A binder at this site has to suit two kinds of surface at once. The target, a tautomerase cis-CaaD-like domain-containing protein from leotiomyceta, presents a largely helical face on which aromatic and aliphatic side chains lie among glutamines and basic residues. The nonpolar groups favor burial, while the polar ones need a partner wherever they lose water.

Target sequence: MPRWLIQHSPNTLTPEEKSHLAQQITQAYVGFGLPAFYVQVHFIEQPAGTSFIGGEQHPNFVALTIYHLARTMTSDEQRQGFLKRIDAFLTPMFEPKGIDWEYFVTEAPRDLWKINGLAPPAAGSEEEKVWVRENRPVRF

Starting nanobody: EVQLVESGGGLVQPGRSLTLSCAASGFTSDIDSMGWYRQAPGKQRELVAAIGEVNTYYADSVKGRFTISRDNAKNSIYLQMNSLRPEDTALYYCAAFSFYSGDDYWGQGTQVTVSS

In silico complex, binder last:
């Protein structure tokens, strides 16, 4: 699991833009060796009148919450490097459209994590390699 | 400092094979994976194949045709490209990544052209 929850104002992103961003995010994590099915990207369109920034409705805002469980950052260098990577995804898409956006990354305990009732395998284990190859949870 | 040098690109006919090589120097322990990306004119750069310590990945468009491999003794990766198609025509880049550093290392690219 990386899980990206992407809440946005009405009519901020087209279906094609959503699909493209989801594919870019997935390719980045898969390139580093995560199973593709770990990567979740959910777009949540906020109905008019239900989202306020500074007490006012904002017609062109994106709020991203990024959850990590499969891997953990352990140094300030890793954290700043990952923020740089996130910015490389988001800035080219959002800035030209005049979108205001905000994100944060949160890490959760991996031992409080289940997929289809299974505990996901340890990072870099032989079992994780099976889940990568099969691209699905596998019972051993 | 990691430096990446690609070789093996060229002009080939459809259905033929080509092997790309990438030699790395200055390799550091914070590199998690290496891979091949490609960029065709007017298109975005896309991941073709990646190899980490324990995993390999292939884009769907190349599965069954391309094979990535690594020679740790030579600090090199290879891309065996079989059954080449005109749509495989692109500039191919070797890359090395640390997932959390935010610094990516890229070669200059080697051109692959598949044409009759």
């Amino acid at each position: 699991m990386p899980r990206w929850l992407i809440q946005h104002s009405p009519n901020t992103l087209t279906p094609e833009e959503k699909s493209h961003l989801a594919q870019q995010i997935t390719q980045a994590y898969v390139g580093f060796g995560l199973p593709a099915f770990y990567v979740q990207v959910h777009f949540i369109e906020q109905p008019a009148g239900t989202s306020f920034i500074g007490g006012e409705q904002h017609p062109n805002f994106v709020a991203l919450t990024i959850y990590h469980l499969a891997r953990t950052m352990t140094s300030d260098e890793q954290r700043q490097g990952f923020l740089k990577r996130i910015d490389a995804f988001l800035t080219p898409m959002f800035e030209p459209k005049g979108i205001d956006w905000e994100y944060f990354v949160t890490e959760a305990p991996r031992d409080l994590w289940k997929i289809n009732g299974l505990a996901p395998p340890a990072a870099g284990s032989e079992e994780e390699k099976v889940w990568v190859r099969e691209n699905r949870p596998v019972r051993f | 400092e990691v430096q990446l040098v690609e070789s093996g690109g060229g002009l080939v006919q459809p259905g033929r094979s080509l092997t790309l090589s990438c030699a790395a120097s200055g390799f550091t322990s914070d590199i998690d994976s290496m891979g091949w990306y490609r960029q065709a004119p007017g298109k975005q750069r896309e991941l073709v194949a990646a190899i980490g310590e324990v995993n390999t990945y292939y884009a769907d468009s190349v599965k069954g045709r391309f094979t990535i491999s690594r020679d740790n003794a030579k600090n090199s990766i290879y891309l065996q490209m079989n059954s080449l198609r005109p749509e495989d025509t692109a500039l191919y880049y070797c890359a090395a990544f640390s997932f959390y550093s935010g610094d990516d290392y890229w070669g200059q690219g080697t051109q692959v052209t598949v044409s009759s």

All structures and binding effects here are model predictions, and experiments might show something different. Residues are numbered sequentially along each chain, without an antibody scheme. Each mutant is built on, and compared with, the working design, meaning the best so far.

Y57M, in the binder's CDR2, is expected to enhance affinity. The tyrosine rests on target V30, whereas methionine reaches both V30 and Q27, perhaps because a flexible chain follows the helix more closely than a ring can. Binder F99 also gains contact with target R85. The substitution is kept.

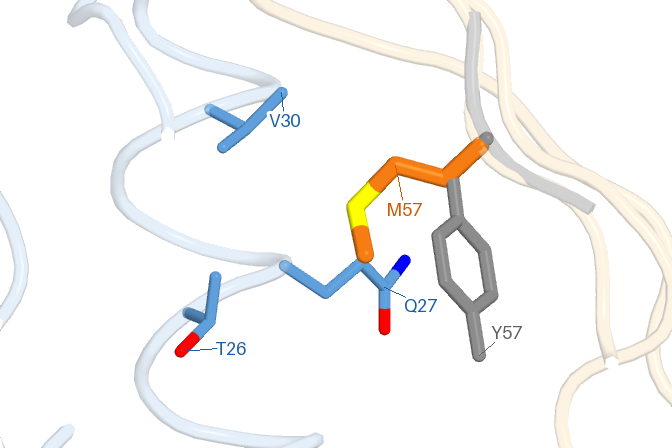
Y57M beside target T26, Q27 and V30, with the old binder laid onto the new pose; the old side chain is gray, the new one orange and target residues blue. Each close-up shows one of several predicted models, with close polar atoms joined by dashes; the text counts only contacts that most of the models share.

With V54D in CDR2 and F99L in CDR3, the nanobody is predicted to bind more tightly. Valine lies against target G33, K129 and V132, while aspartate only grazes the latter two. Leucine keeps the phenylalanine's hydrophobic partners, target A28, Y29, F32 and F82, but gives up R85. Binder S33 and R45 gain hydrogen bonds to target Q27 and H20, respectively, and binder D103 loses its salt bridge to target K84. This mutant alone cannot divide the credit, and both substitutions go forward.

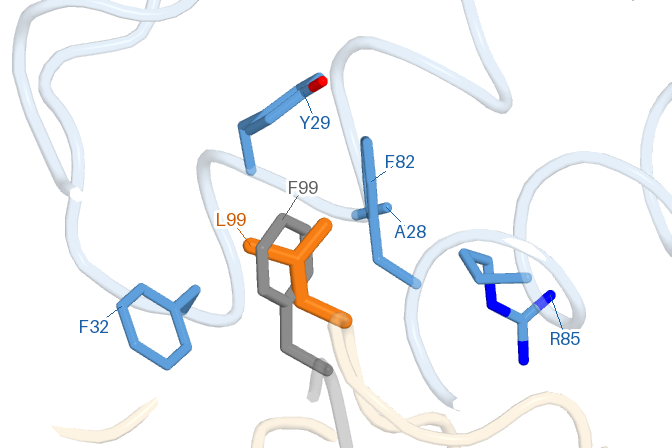
F99L among target A28, Y29, F32, F82 and R85.

S101V, in CDR3, leaves predicted affinity essentially unchanged. Either residue hydrogen-bonds to target R85 through its backbone, which probably explains why the side chain matters little. The working design keeps serine.

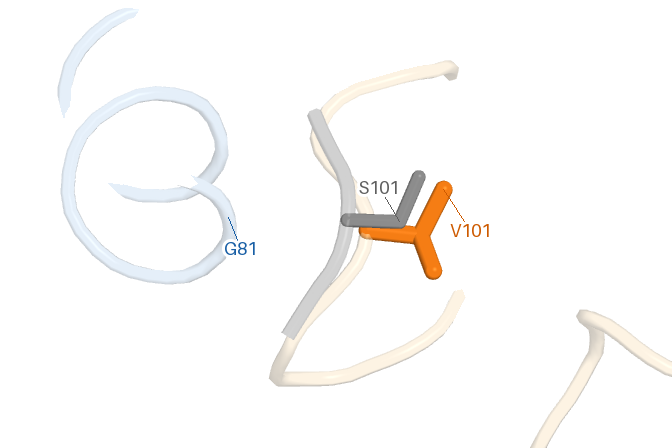
S101V next to target G81.

The pair D32F in CDR1 and A50Q in CDR2 underperforms badly in silico. The binder's aspartate touches target F32, but its replacement finds no stable partner. Glutamine trades alanine's contact with target Q27 for a hydrogen bond to that residue's backbone, while binder S33 and Y37 lose their own bonds to it. Crowding there is plausible, though either substitution could be responsible. Neither is kept.

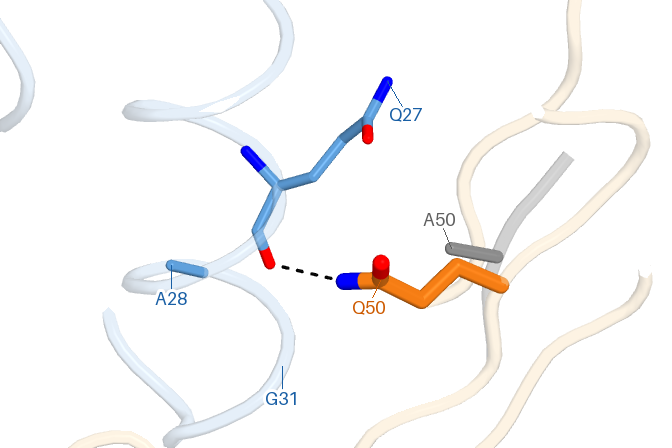
A50Q with target Q27, A28 and G31.

D32S performs about as well as the working design in silico. Serine gives up the aspartate's contact with target F32 and only brushes target G31, suggesting that the old contact is dispensable. The working design stays as it is.

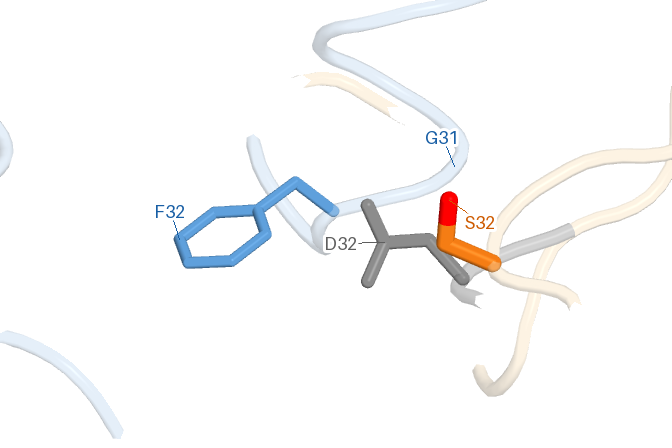
Binder D32S near target G31 and F32.

L99I makes no appreciable difference to predicted binding. Isoleucine meets the same target residues as leucine, A28, Y29, F32 and F82, so this patch seems to accept either branching pattern in an aliphatic chain of this size. Leucine remains.

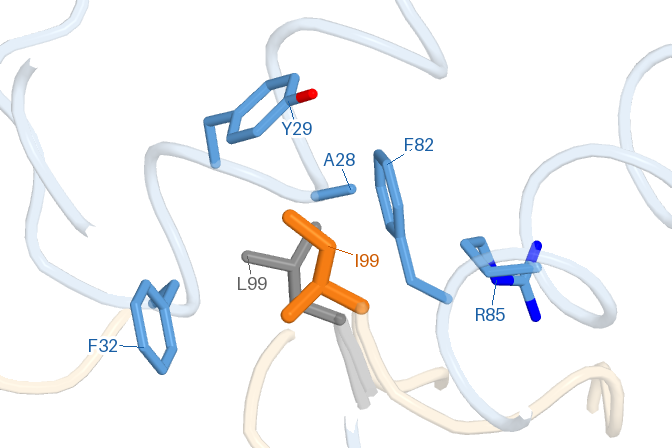
L99I surrounded by target A28, Y29, F32, F82 and R85.

N55W, in CDR2, is expected to reduce affinity sharply. Asparagine hydrogen-bonds to the backbone of target V30 and touches target V132. With tryptophan, the binder cannot be placed reliably, so there are no new contacts to interpret. The fused rings may fit poorly here, but that is conjecture. The mutant is dropped.

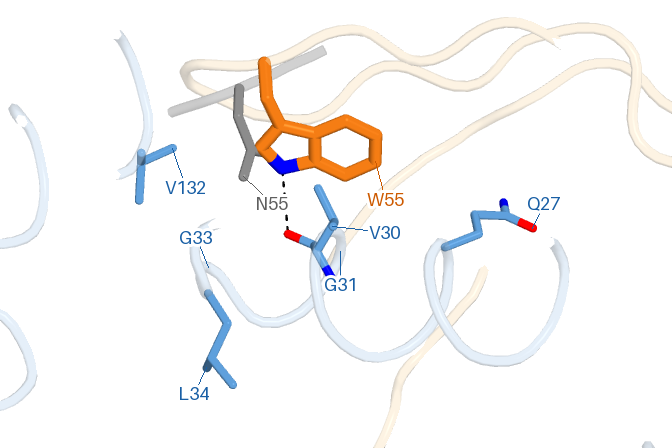
N55W with target Q27, V30, G31, G33, L34 and V132.

The CDR3 mutant Y100D is predicted to bind far more weakly. Tyrosine lies against target F32, M73, Q78 and F82, and the aspartate version yields no trustworthy arrangement of the complex. A short carboxylate would presumably cover little of this mostly nonpolar surface and be costly to strip of water. Tyrosine stays.

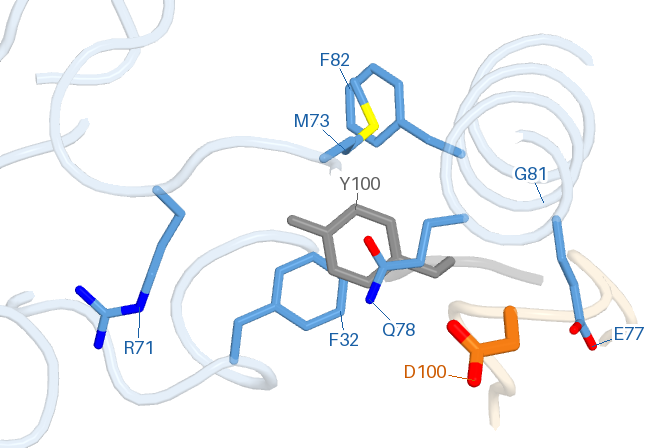
Y100D with target residues including F32, M73, Q78 and F82.

L99F, restoring the starting residue, underperforms in silico. The ring keeps leucine's partners and regains target R85, and the salt bridge from binder D103 to target K84 returns. However, binder S33 and R45 lose their hydrogen bonds to target Q27 and H20. This reversal isolates position 99 and supports keeping leucine, whose smaller size may let the rest of the binder settle better. Recovering a salt bridge does not guarantee a better interface.

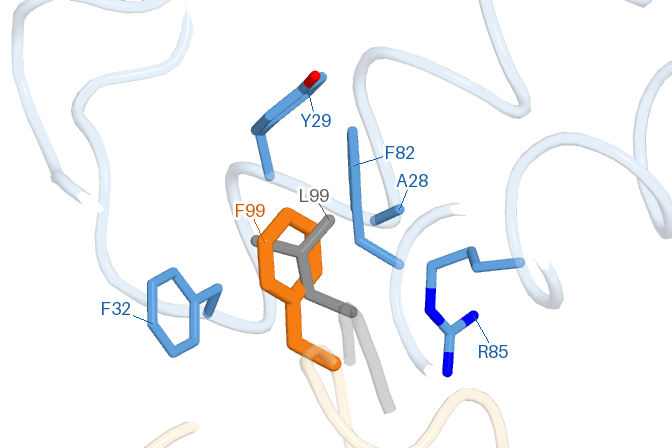
L99F against target A28, Y29, F32, F82 and R85.

Combining D32S with S98E, in CDR3, gives a mutant that outperforms the working design in silico. Binder S32 again leaves target F32 and skims G31. At position 98, a backbone hydrogen bond to target R85 gives way to a marginal contact, while framework Y37 gains packing against target H20, Q24 and Q27. Since D32S alone is neutral, the gain seems to need S98E, by itself or in combination, although the local contacts do not explain why. Both are adopted.

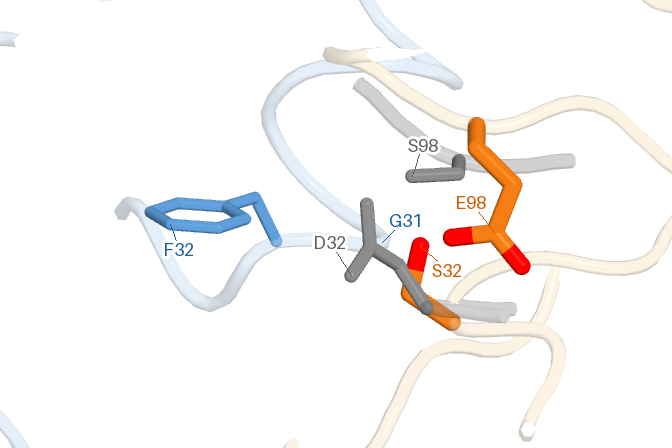
The D32S and S98E mutant, with target G31 and F32.

N55Y is predicted to tighten binding. In the current working design, asparagine hydrogen-bonds to the backbone of target L34 and touches target V132. Tyrosine instead lies on target T26, V30 and A36, and binder S32 gains hydrogen bonds to the backbone of target V30 and G31, though some bonds elsewhere are lost. Given the tryptophan result in an earlier background, the benefit probably reflects this ring's particular shape more than bulk. Y55 joins the working design.

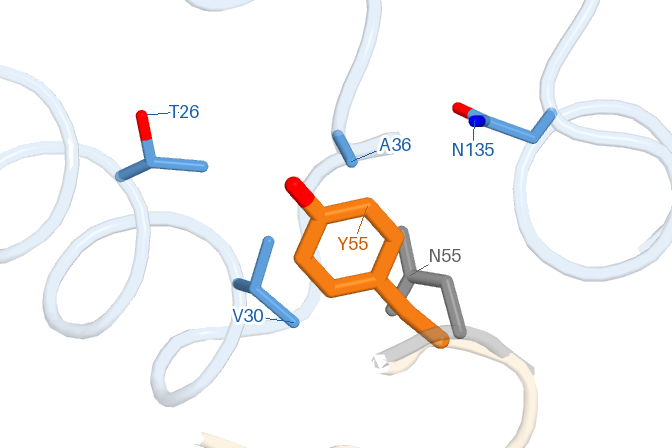
N55Y with target T26, V30, A36 and N135, the old binder laid onto the new pose.

Together, the CDR2 substitutions A50V and Y58R are expected to reduce affinity greatly. Valine still touches target Q27, as alanine does, but arginine loses the backbone hydrogen bond that Y58 makes with target Q23 and has no lasting contact. Binder M57 also slips off target Q27. The fit along this helix appears disturbed, though the two effects cannot be separated. Both are discarded.

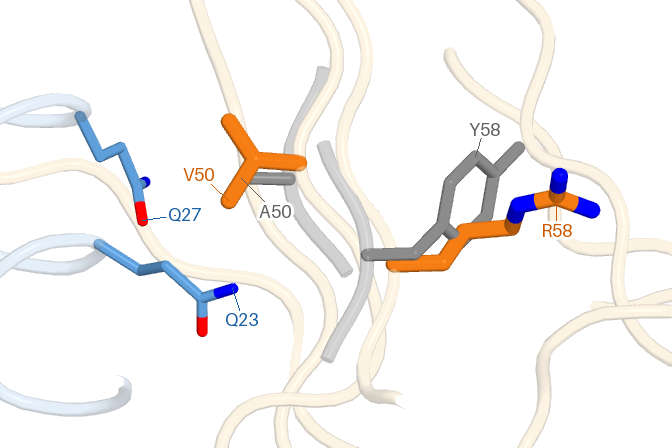
A50V and Y58R beside target Q23 and Q27.

A95K, at the base of CDR3, underperforms by a wide margin in silico. Alanine makes a backbone hydrogen bond to target Q27, whereas lysine brings a positive charge close to target R85. Binder S32 also loses its bonds to target V30 and G31. Repulsion and added bulk are likely causes, and alanine is retained.

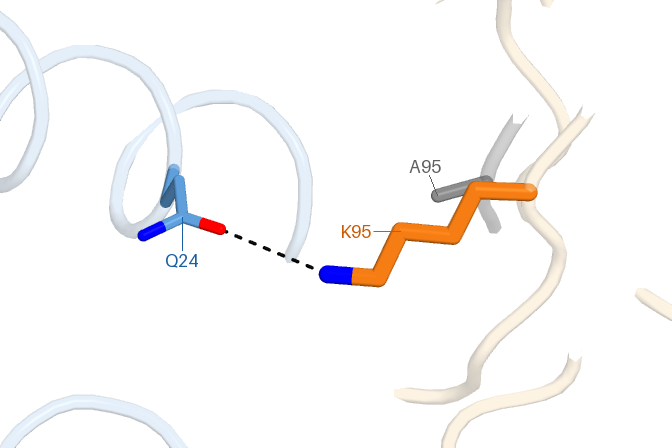
A95K near target Q24.

A mutant carrying A96K and Y100N, both in CDR3, is predicted to bind much more weakly. A96 has only a glancing contact with target Q27, and lysine has no persistent one. Asparagine at 100 holds on to target F32 but loses M73, Q78 and F82. That lost coverage agrees with the Y100D result, although the lysine may contribute too. Neither goes forward.

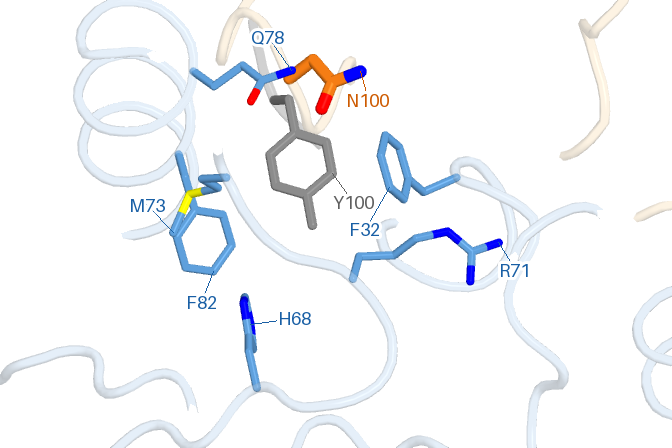
Y100N with target F32, H68, R71, M73, Q78 and F82.

Pairing E98N with Y100L is expected to reduce affinity. Position 98 loses the backbone hydrogen bond to target R85 that it makes in the current working design. Leucine touches the same target residues as tyrosine, F32, M73, Q78 and F82, but may cover them less fully than a flat ring. The penalty is milder than in the mutants with polar residues at 100, though it cannot be assigned to one substitution. The pair is set aside.

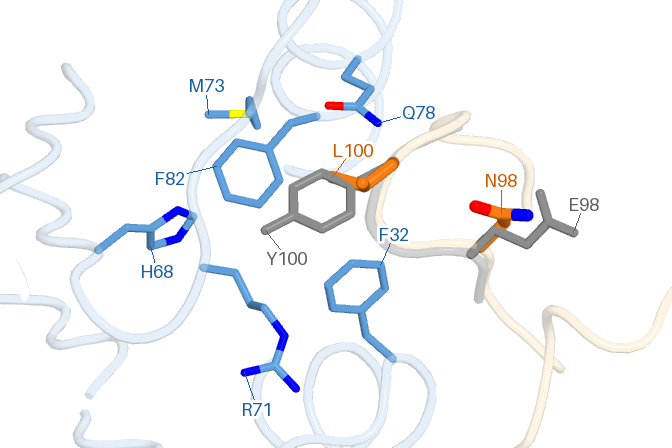
Y100L and E98N, with target F32, H68, R71, M73, Q78 and F82.

E53D, in CDR2, is neutral in silico. Neither acid makes sustained contact with the target, so shortening the chain while preserving its charge probably has little to disturb. Glutamate stays.

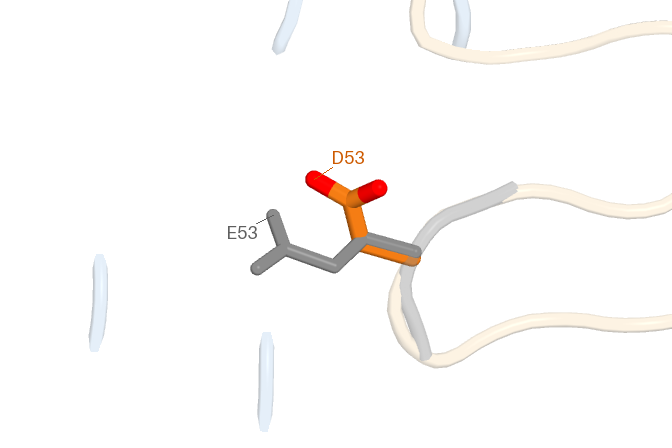
E53D, with no target residue close enough to be drawn.

With D30I in CDR1, the binder is predicted to bind more weakly. Aspartate only just reaches target G31, and isoleucine has no stable contact. Framework Q44 loses a hydrogen bond to the backbone of target M93, but the local contacts offer no clear explanation. D30 is retained.

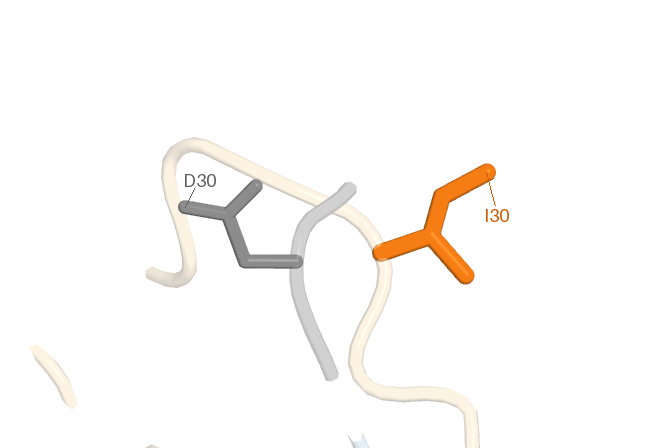
D30I, with the old binder laid onto the new pose and no target residue near enough to be drawn.

D54S with E98Q leaves expected affinity about level. Serine touches target R133 as aspartate does, and glutamine preserves the backbone hydrogen bond to target R85. Unless opposing effects cancel, neither negative charge is essential, despite the basic neighbors. The working design is unchanged.

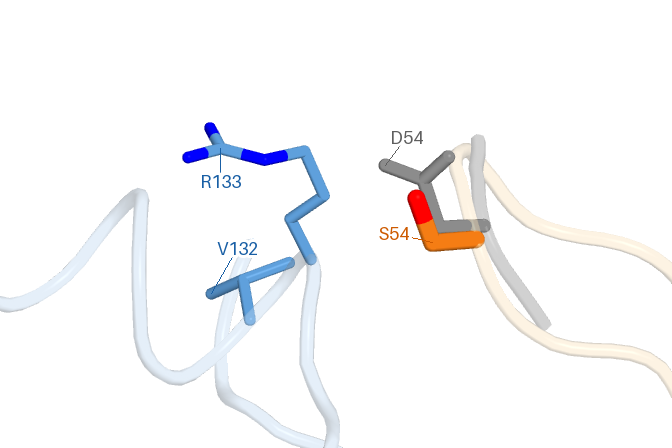
D54S beside target V132 and R133.

The best design overall carries D32S, V54D, N55Y, Y57M, S98E and F99L. It is predicted to bind far more tightly than the starting nanobody, with a confidently modelled interface.

Final sequence: EVQLVESGGGLVQPGRSLTLSCAASGFTSDISSMGWYRQAPGKQRELVAAIGEDYTMYADSVKGRFTISRDNAKNSIYLQMNSLRPEDTALYYCAAFELYSGDDYWGQGTQVTVSS

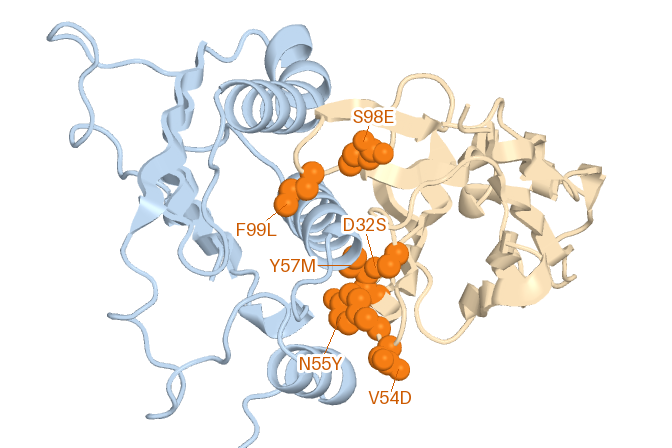
The whole final complex, with the target pale blue, the binder pale orange and side chains that differ from the start as orange spheres.

Against this target, the predictions favor a CDR3 that covers the nonpolar surface around target F32 and F82, using leucine or isoleucine at binder position 99 and tyrosine at 100. Beside that patch, binder F97 lies against target Q27, R85 and F89, and binder D103 and D104 pair with target K84 and R85. Binder positions 98 and 101 tolerate some change, probably because their bonds to the target use the backbone.

Along the target helix from H20 to G31, the favored binder has tyrosine at 55, methionine at 57 and serine at 32 bonding to the target backbone, supported by framework Y37 and L47. The predictions also favor retaining binder D30 and A95 and, less certainly because they change only in pairs, A50, Y58 and A96. They argue against phenylalanine at 99, tryptophan at 55, short polar residues at 100, and a lysine at 95 that brings positive charge toward target R85.